Interviewer: What is the target, and where does the binder sit?

Designer: It is a DUF4268 domain-containing protein from Natrinema, possibly one domain of it. The site combines a tyrosine patch, the N-terminus and several lysines and arginines, faced by two helices of a 67-residue minibinder. The structures and binding effects here, however plausible, are computed, not measured.

Interviewer: The target sequence is: MTETEELQEEYWTAFRDRIEERETQLSARKPYPSYYHNLSIGKSGFELQFTINTRDNELGVGIVIRDDADAYWQLEENRDEIDRQFDQELVWDEPEETRSGKKRSRIWSTMSGDVNDEEQWDAYLDWMIENGEQFYHVFYDRLQQL

The binder starts as: DEAEADYREQIADAIDMLIDKMLEKMEENESSGGNGVLTKDQLDNLVDQFFDHVEYLEEEYPDDLQQ

In silico complex, binder last:
């Protein structure tokens, strides 16, 4: 396991531990030595995804639409209403073909953050969990109505 | 070199992660009263996550490191 992978696994372990300490709709899942961590959003083909990008020092949270361009555009029709439910700017990444031929899209938010700076982890984890809960709250019912 | 070795190690670890997630999902399916077999949708999701992981690693390590 590389140093980067050890750091990633430690971060997701802290993420799980923090979720287990609070009353939340977010599920606690096994940490892996990976840039991403996925939780359920209540609909097959959709993931609530959290990321730590160590190359660009960026944290992320949002909805990944695995292979459904129509779902993306239906949500995008209500973009202004959805955006107003968040205190931060959302990035609307239009469907693009993946290596395996899937039409993947994303609706997500980011912050600058360096996970090597462990003194900042409390702030990073609070940001991730609070925004994860907001994405769940805003998107759960909307995804059911597609 | 060291960057190339790190890339290969992370690819191997991504494969291990995929296998572990498959085994965990099979166990969950069996515990829910099924036969433990992965559904097509479950398998597609895990494979897609694996390919996304590989794509991320390729962006971290430019093509000239992968020759």

What does F51D+D64A do?

Designer: Predicted binding is stronger, and this becomes the parent sequence. On helix 2, F51 only grazes target S100, whereas D51 makes a salt bridge and a backbone hydrogen bond with target R99. Loop position 64 has no steady contact either way, and binder Y56 loses its hydrogen bond to target N53. Charge pairing may help, but neither substitution is isolated.

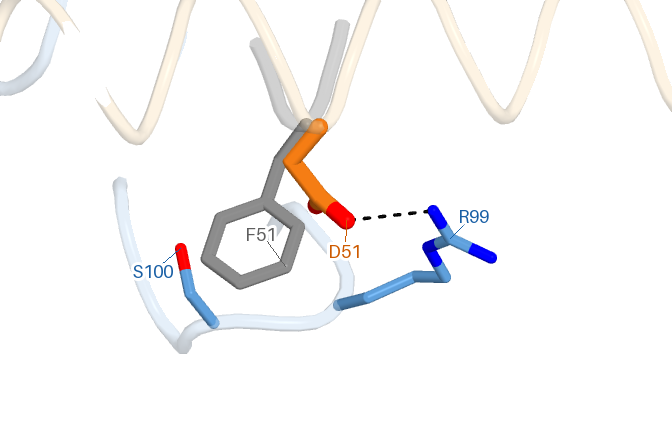
F51D beside target R99 and S100, with the old side chain gray, the new one orange and target residues blue. Dashes in these pictures mark polar contacts in a single prediction; the text counts only contacts that most of the models share.

Interviewer: What about D44S+E55P on helix 2?

Designer: Predicted binding is much weaker, so the parent sequence stays. D44 lightly touches target R66 and K102, and E55 rests against target R99. The variant cannot be placed reliably. Proline lacks the backbone hydrogen a helix needs, so it may distort helix 2.

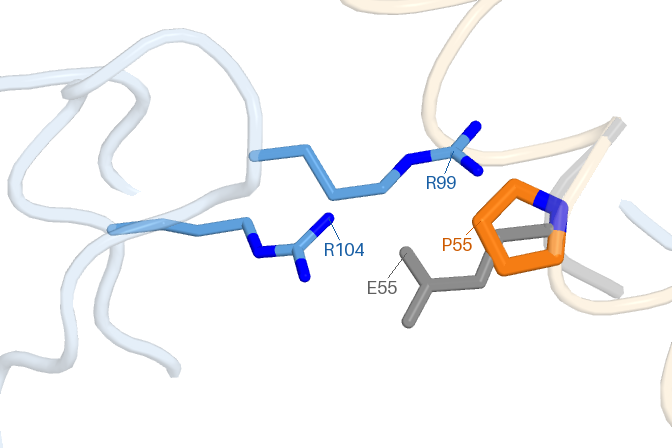
E55P overlaid on the parent's pose, near target R99 and R104.

Interviewer: And N45Q+D51F?

Designer: This step gives far weaker predicted binding. Q45 keeps asparagine's contacts with target E47 and R66, but F51 loses target R99. Binder Q49 also loses hydrogen bonds to target Y36 and N38. New salt bridges from D44 to target R66 and K102 apparently cannot compensate.

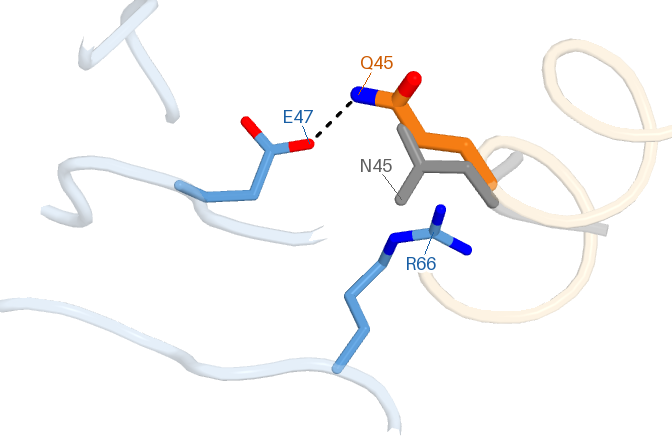
N45Q beside target E47 and R66.

Interviewer: How does E9D+E59R fare?

Designer: Modelled binding is much weaker. On helix 1, the shorter D9 loses glutamate's hydrogen bond to the backbone of target M1. On helix 2, R59 replaces a salt bridge to target R55 with a potentially repulsive charge. Binder D41 also loses target S44 and R66.

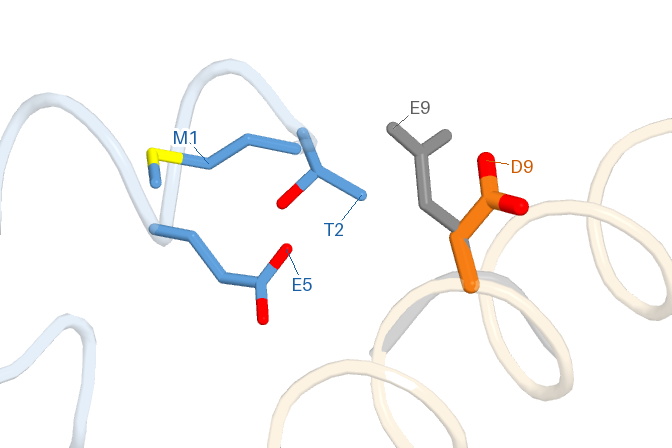
E9D beside target M1, T2 and E5.

Interviewer: What happens with N45F+E55R?

Designer: Binding is predicted to be far weaker. F45 lies against target E47 and R66 but cannot make asparagine's hydrogen bond to that glutamate. R55 on the binder only skims target R99, plausibly because like charges repel. Binder D41 again loses its partners.

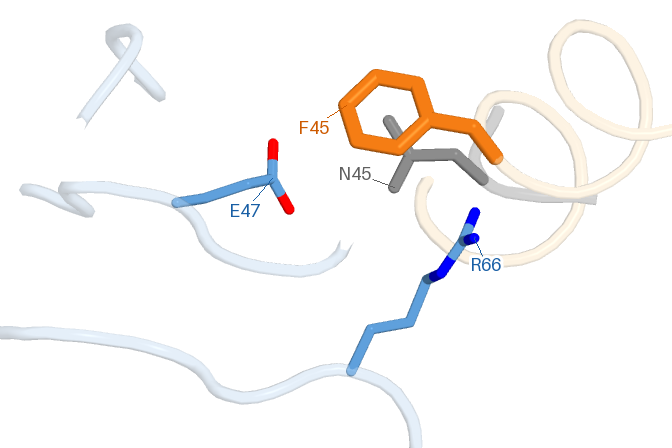
N45F beside target E47 and R66.

Interviewer: What about M17N+Y56Q?

Designer: Predicted binding weakens greatly, with no dependable pose. In the parent sequence, M17 on helix 1 covers target Y32, S34 and Y36, while Y56 on helix 2 meets target Y35. Smaller polar amides probably suit those aromatic surfaces poorly.

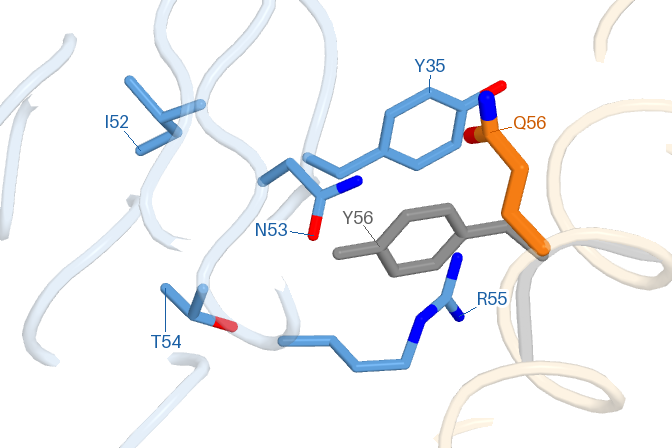
Y56Q overlaid on the parent's pose, near target Y35, N53 and T54.

Interviewer: And D41K+Y56D?

Designer: Expected binding is much weaker, and the variant's placement is uncertain. D41 on helix 2 hydrogen-bonds to target S44 and pairs with target R66, which lysine could repel. Aspartate at 56 offers no ring to lay against target Y35. Either change could be responsible.

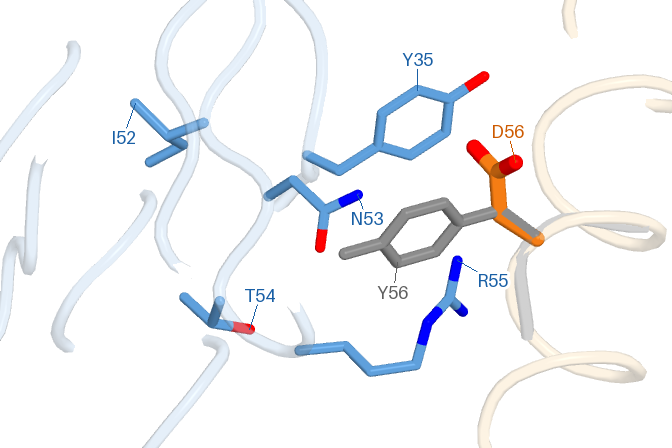
Y56D overlaid on the parent's pose, near target Y35, N53 and R55.

Interviewer: What does K21E+E24Y do on helix 1?

Designer: It makes predicted binding far weaker. K21 lies along target Y32 and hydrogen-bonds to target Y36, while E24 only brushes target K30 and Y32. Losing lysine's long reach may matter, but there is no reliable pose to confirm that.

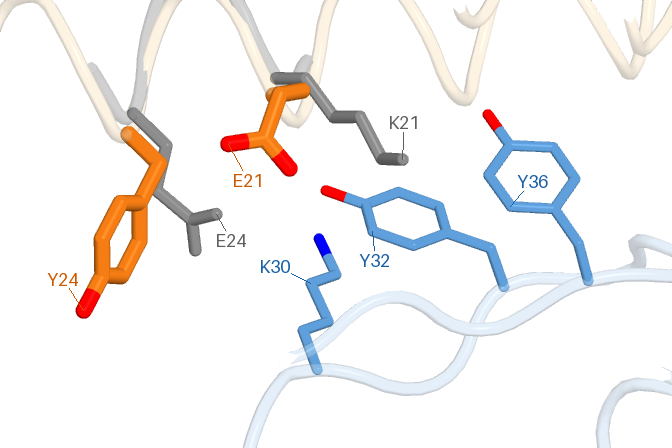
K21E+E24Y overlaid on the parent's pose, near target K30, Y32 and Y36.

Interviewer: How about Q10M+Y56E?

Designer: Computed binding is much weaker, with no trustworthy arrangement. The parent's Q10, on helix 1, sits against target T2 and E5. Y56 is again replaced by a polar, nonaromatic residue, suggesting that its ring matters to target Y35, although another substitution accompanies it each time.

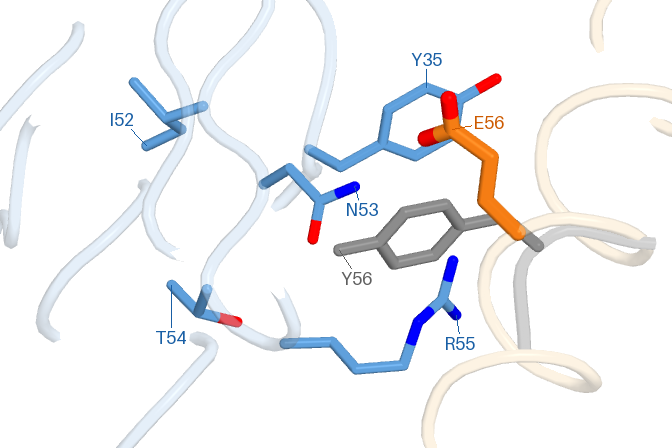
Y56E overlaid on the parent's pose, near target Y35, N53 and R55.

Interviewer: And H53R+E59K?

Designer: The prediction is far weaker binding. H53 on helix 2 nestles against target S34, Y35 and Y36, and E59 pairs with target R55. The new contacts are uncertain, but arginine may fit the patch poorly, and lysine reverses a complementary charge.

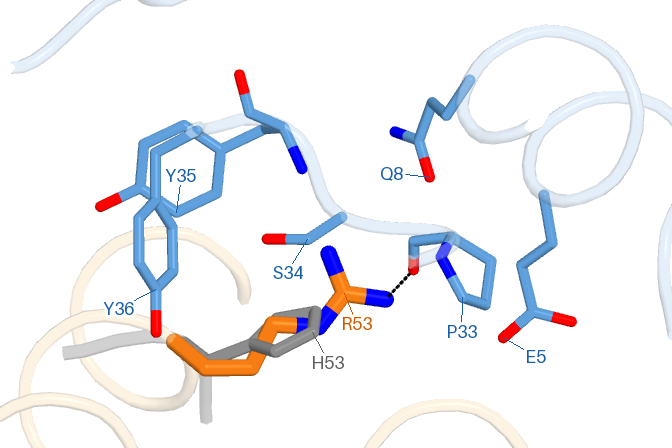
H53R beside target S34, Y35 and Y36.

Interviewer: What comes of M17V+D52A?

Designer: Modelled binding becomes much weaker. V17 keeps target Y32 but trades target S34 and Y36 for P33. On helix 2, A52 cannot form aspartate's salt bridge to target R104. Hydrogen bonds from D20 to target Y32 and from Q49 to target N38 also disappear, so several losses may contribute.

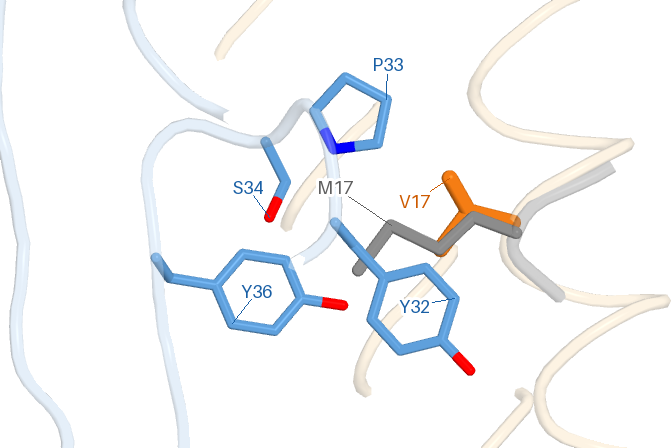
M17V beside target Y32, P33, S34 and Y36.

Interviewer: What about E30K+D51Y?

Designer: Predicted binding is about the same, so the parent sequence stands. Position 30 on helix 1 has no steady contact either way. Y51 gives up target R99 and leans on target S100, suggesting that the salt bridge at 51 is dispensable.

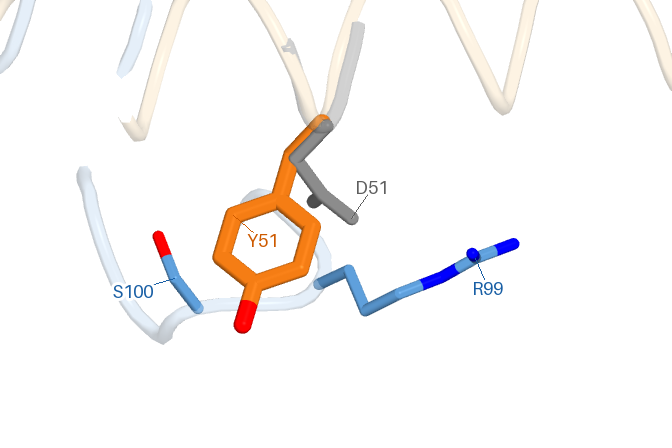
D51Y beside target R99 and S100.

Interviewer: And D6K+M17I?

Designer: Binding is predicted to be stronger, and both helix 1 substitutions join the parent sequence. K6 touches target T2 less than aspartate does. I17 meets target Y32 and P33, leaving target S34 and Y36. Binder D41 loses target S44 and R66, and Q49 its hydrogen bond to target Y36, so the contacts do not readily explain the gain. Valine reaches the same residues as isoleucine; the larger side chain may fit better, or D52A may account for that earlier result.

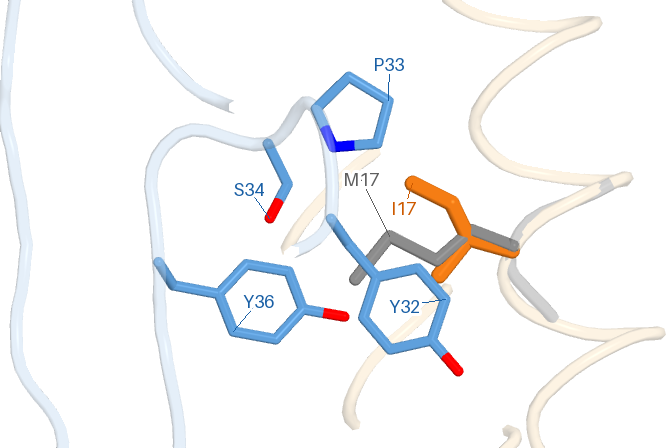
M17I beside target Y32, P33, S34 and Y36.

Interviewer: How does H53Q+E60D fare on helix 2?

Designer: Predicted binding is weaker than for the new parent sequence. Q53 keeps target S34 and hydrogen-bonds to the backbone of target Y35, but loses histidine's packing against target Y35 and Y36. Binder K21 and Q49 lose hydrogen bonds to target Y36 and N38, respectively. Gains, including a salt bridge from D60 to target R55, seem insufficient.

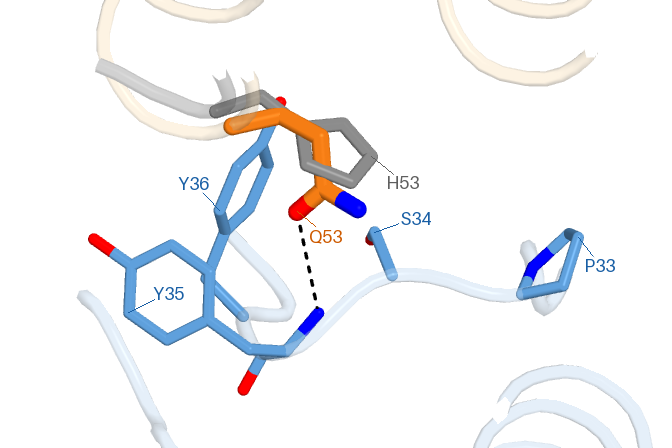
H53Q beside target P33, S34, Y35 and Y36.

Interviewer: What does E24I+D52S do?

Designer: Expected binding is far weaker, without a reliable pose. E24 is marginal to the interface, but D52 forms salt bridges with target R66 and R104, which neutral serine cannot. Together with the D52A step, this suggests that the charge at 52 matters.

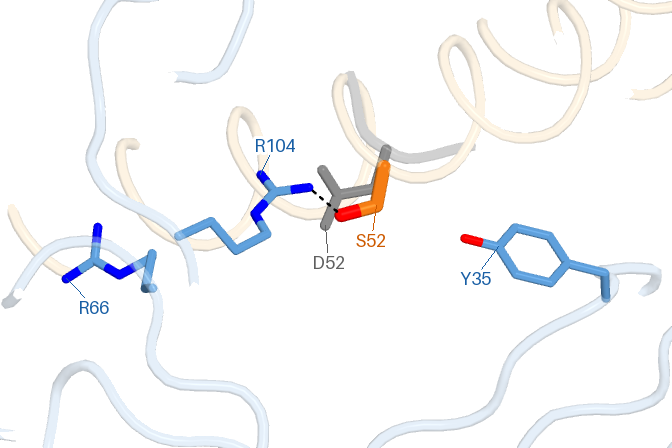
D52S beside target Y35, R66 and R104.

Interviewer: And D13T+E55D?

Designer: Predicted binding is essentially unchanged, and neither is kept. On helix 1, T13 replaces a like-charge encounter with target E5 by a hydrogen bond and also touches target P33. D55 moves a salt bridge from target R104 to R99. The contacts do not explain why this brings no gain.

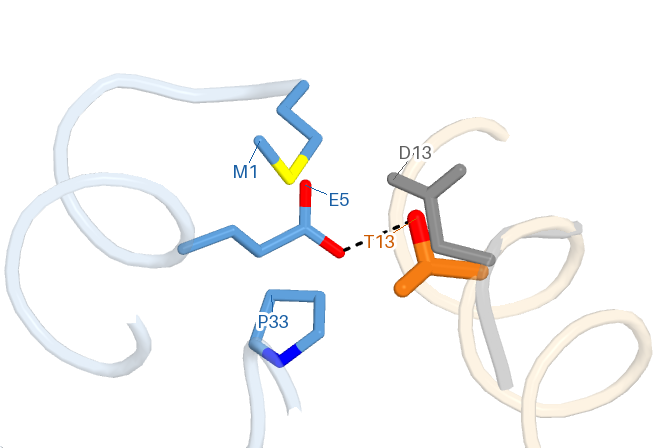
D13T beside target M1, E5 and P33.

Interviewer: What about N45H+H53Q?

Designer: This step yields weaker predicted binding. H45 rests against target E47 without asparagine's hydrogen bond. Q53 again exchanges packing against the target tyrosines for a backbone hydrogen bond, with the same losses at binder K21 and Q49. That repetition points toward H53Q without isolating it.

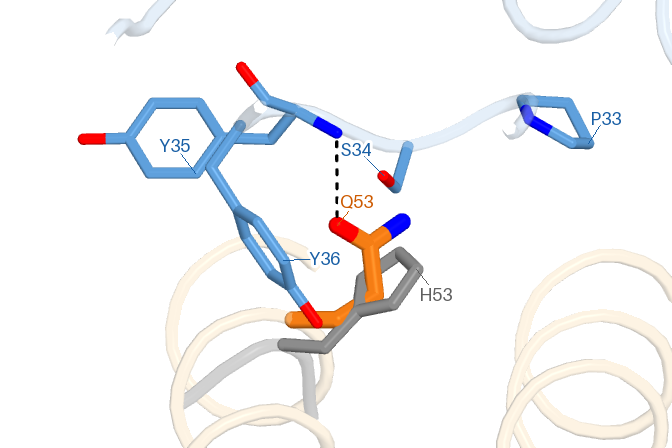
H53Q near target P33, S34, Y35 and Y36.

Interviewer: Which design is best overall?

Designer: The one carrying D6K+M17I+F51D+D64A, with stronger predicted binding than the start and a confidently modelled interface: DEAEAKYREQIADAIDILIDKMLEKMEENESSGGNGVLTKDQLDNLVDQFDDHVEYLEEEYPDALQQ

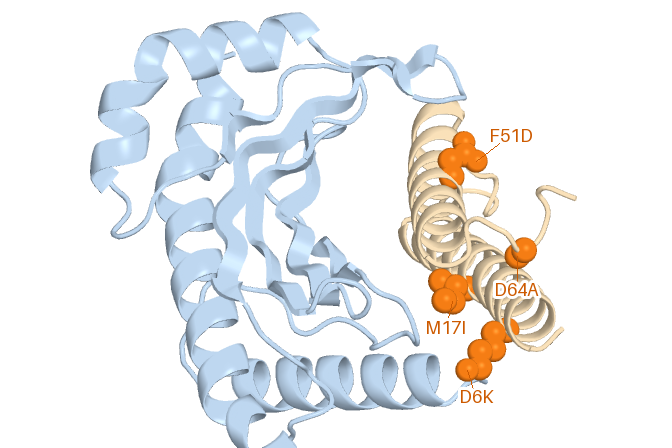
The final complex, with the target pale blue, the binder pale orange and side chains that differ from the start as orange spheres.

Interviewer: What does this target want from a binder?

Designer: The predictions favor covering target Y32, Y35 and Y36 with a hydrophobic residue at binder position 17, such as isoleucine, the long chain of K21, and the rings of H53 and Y56. Nearby, the amides N45 and Q49 hydrogen-bond to target E47 and N38, while E9 reaches the target's N-terminus.

They also favor acids facing the target's positive charges, especially D52 opposite target R66 and R104, supported by D20, D48, E55, E58 and E59. Binder position 51 appears to accept aspartate or tyrosine, and 55 either acid.

Because the substitutions come in pairs, individual preferences remain inferences. Still, the predictions argue against proline in helix 2, positive charges at 41, 55 or 59, a neutral residue at 52, and removing the rings at 53 or 56.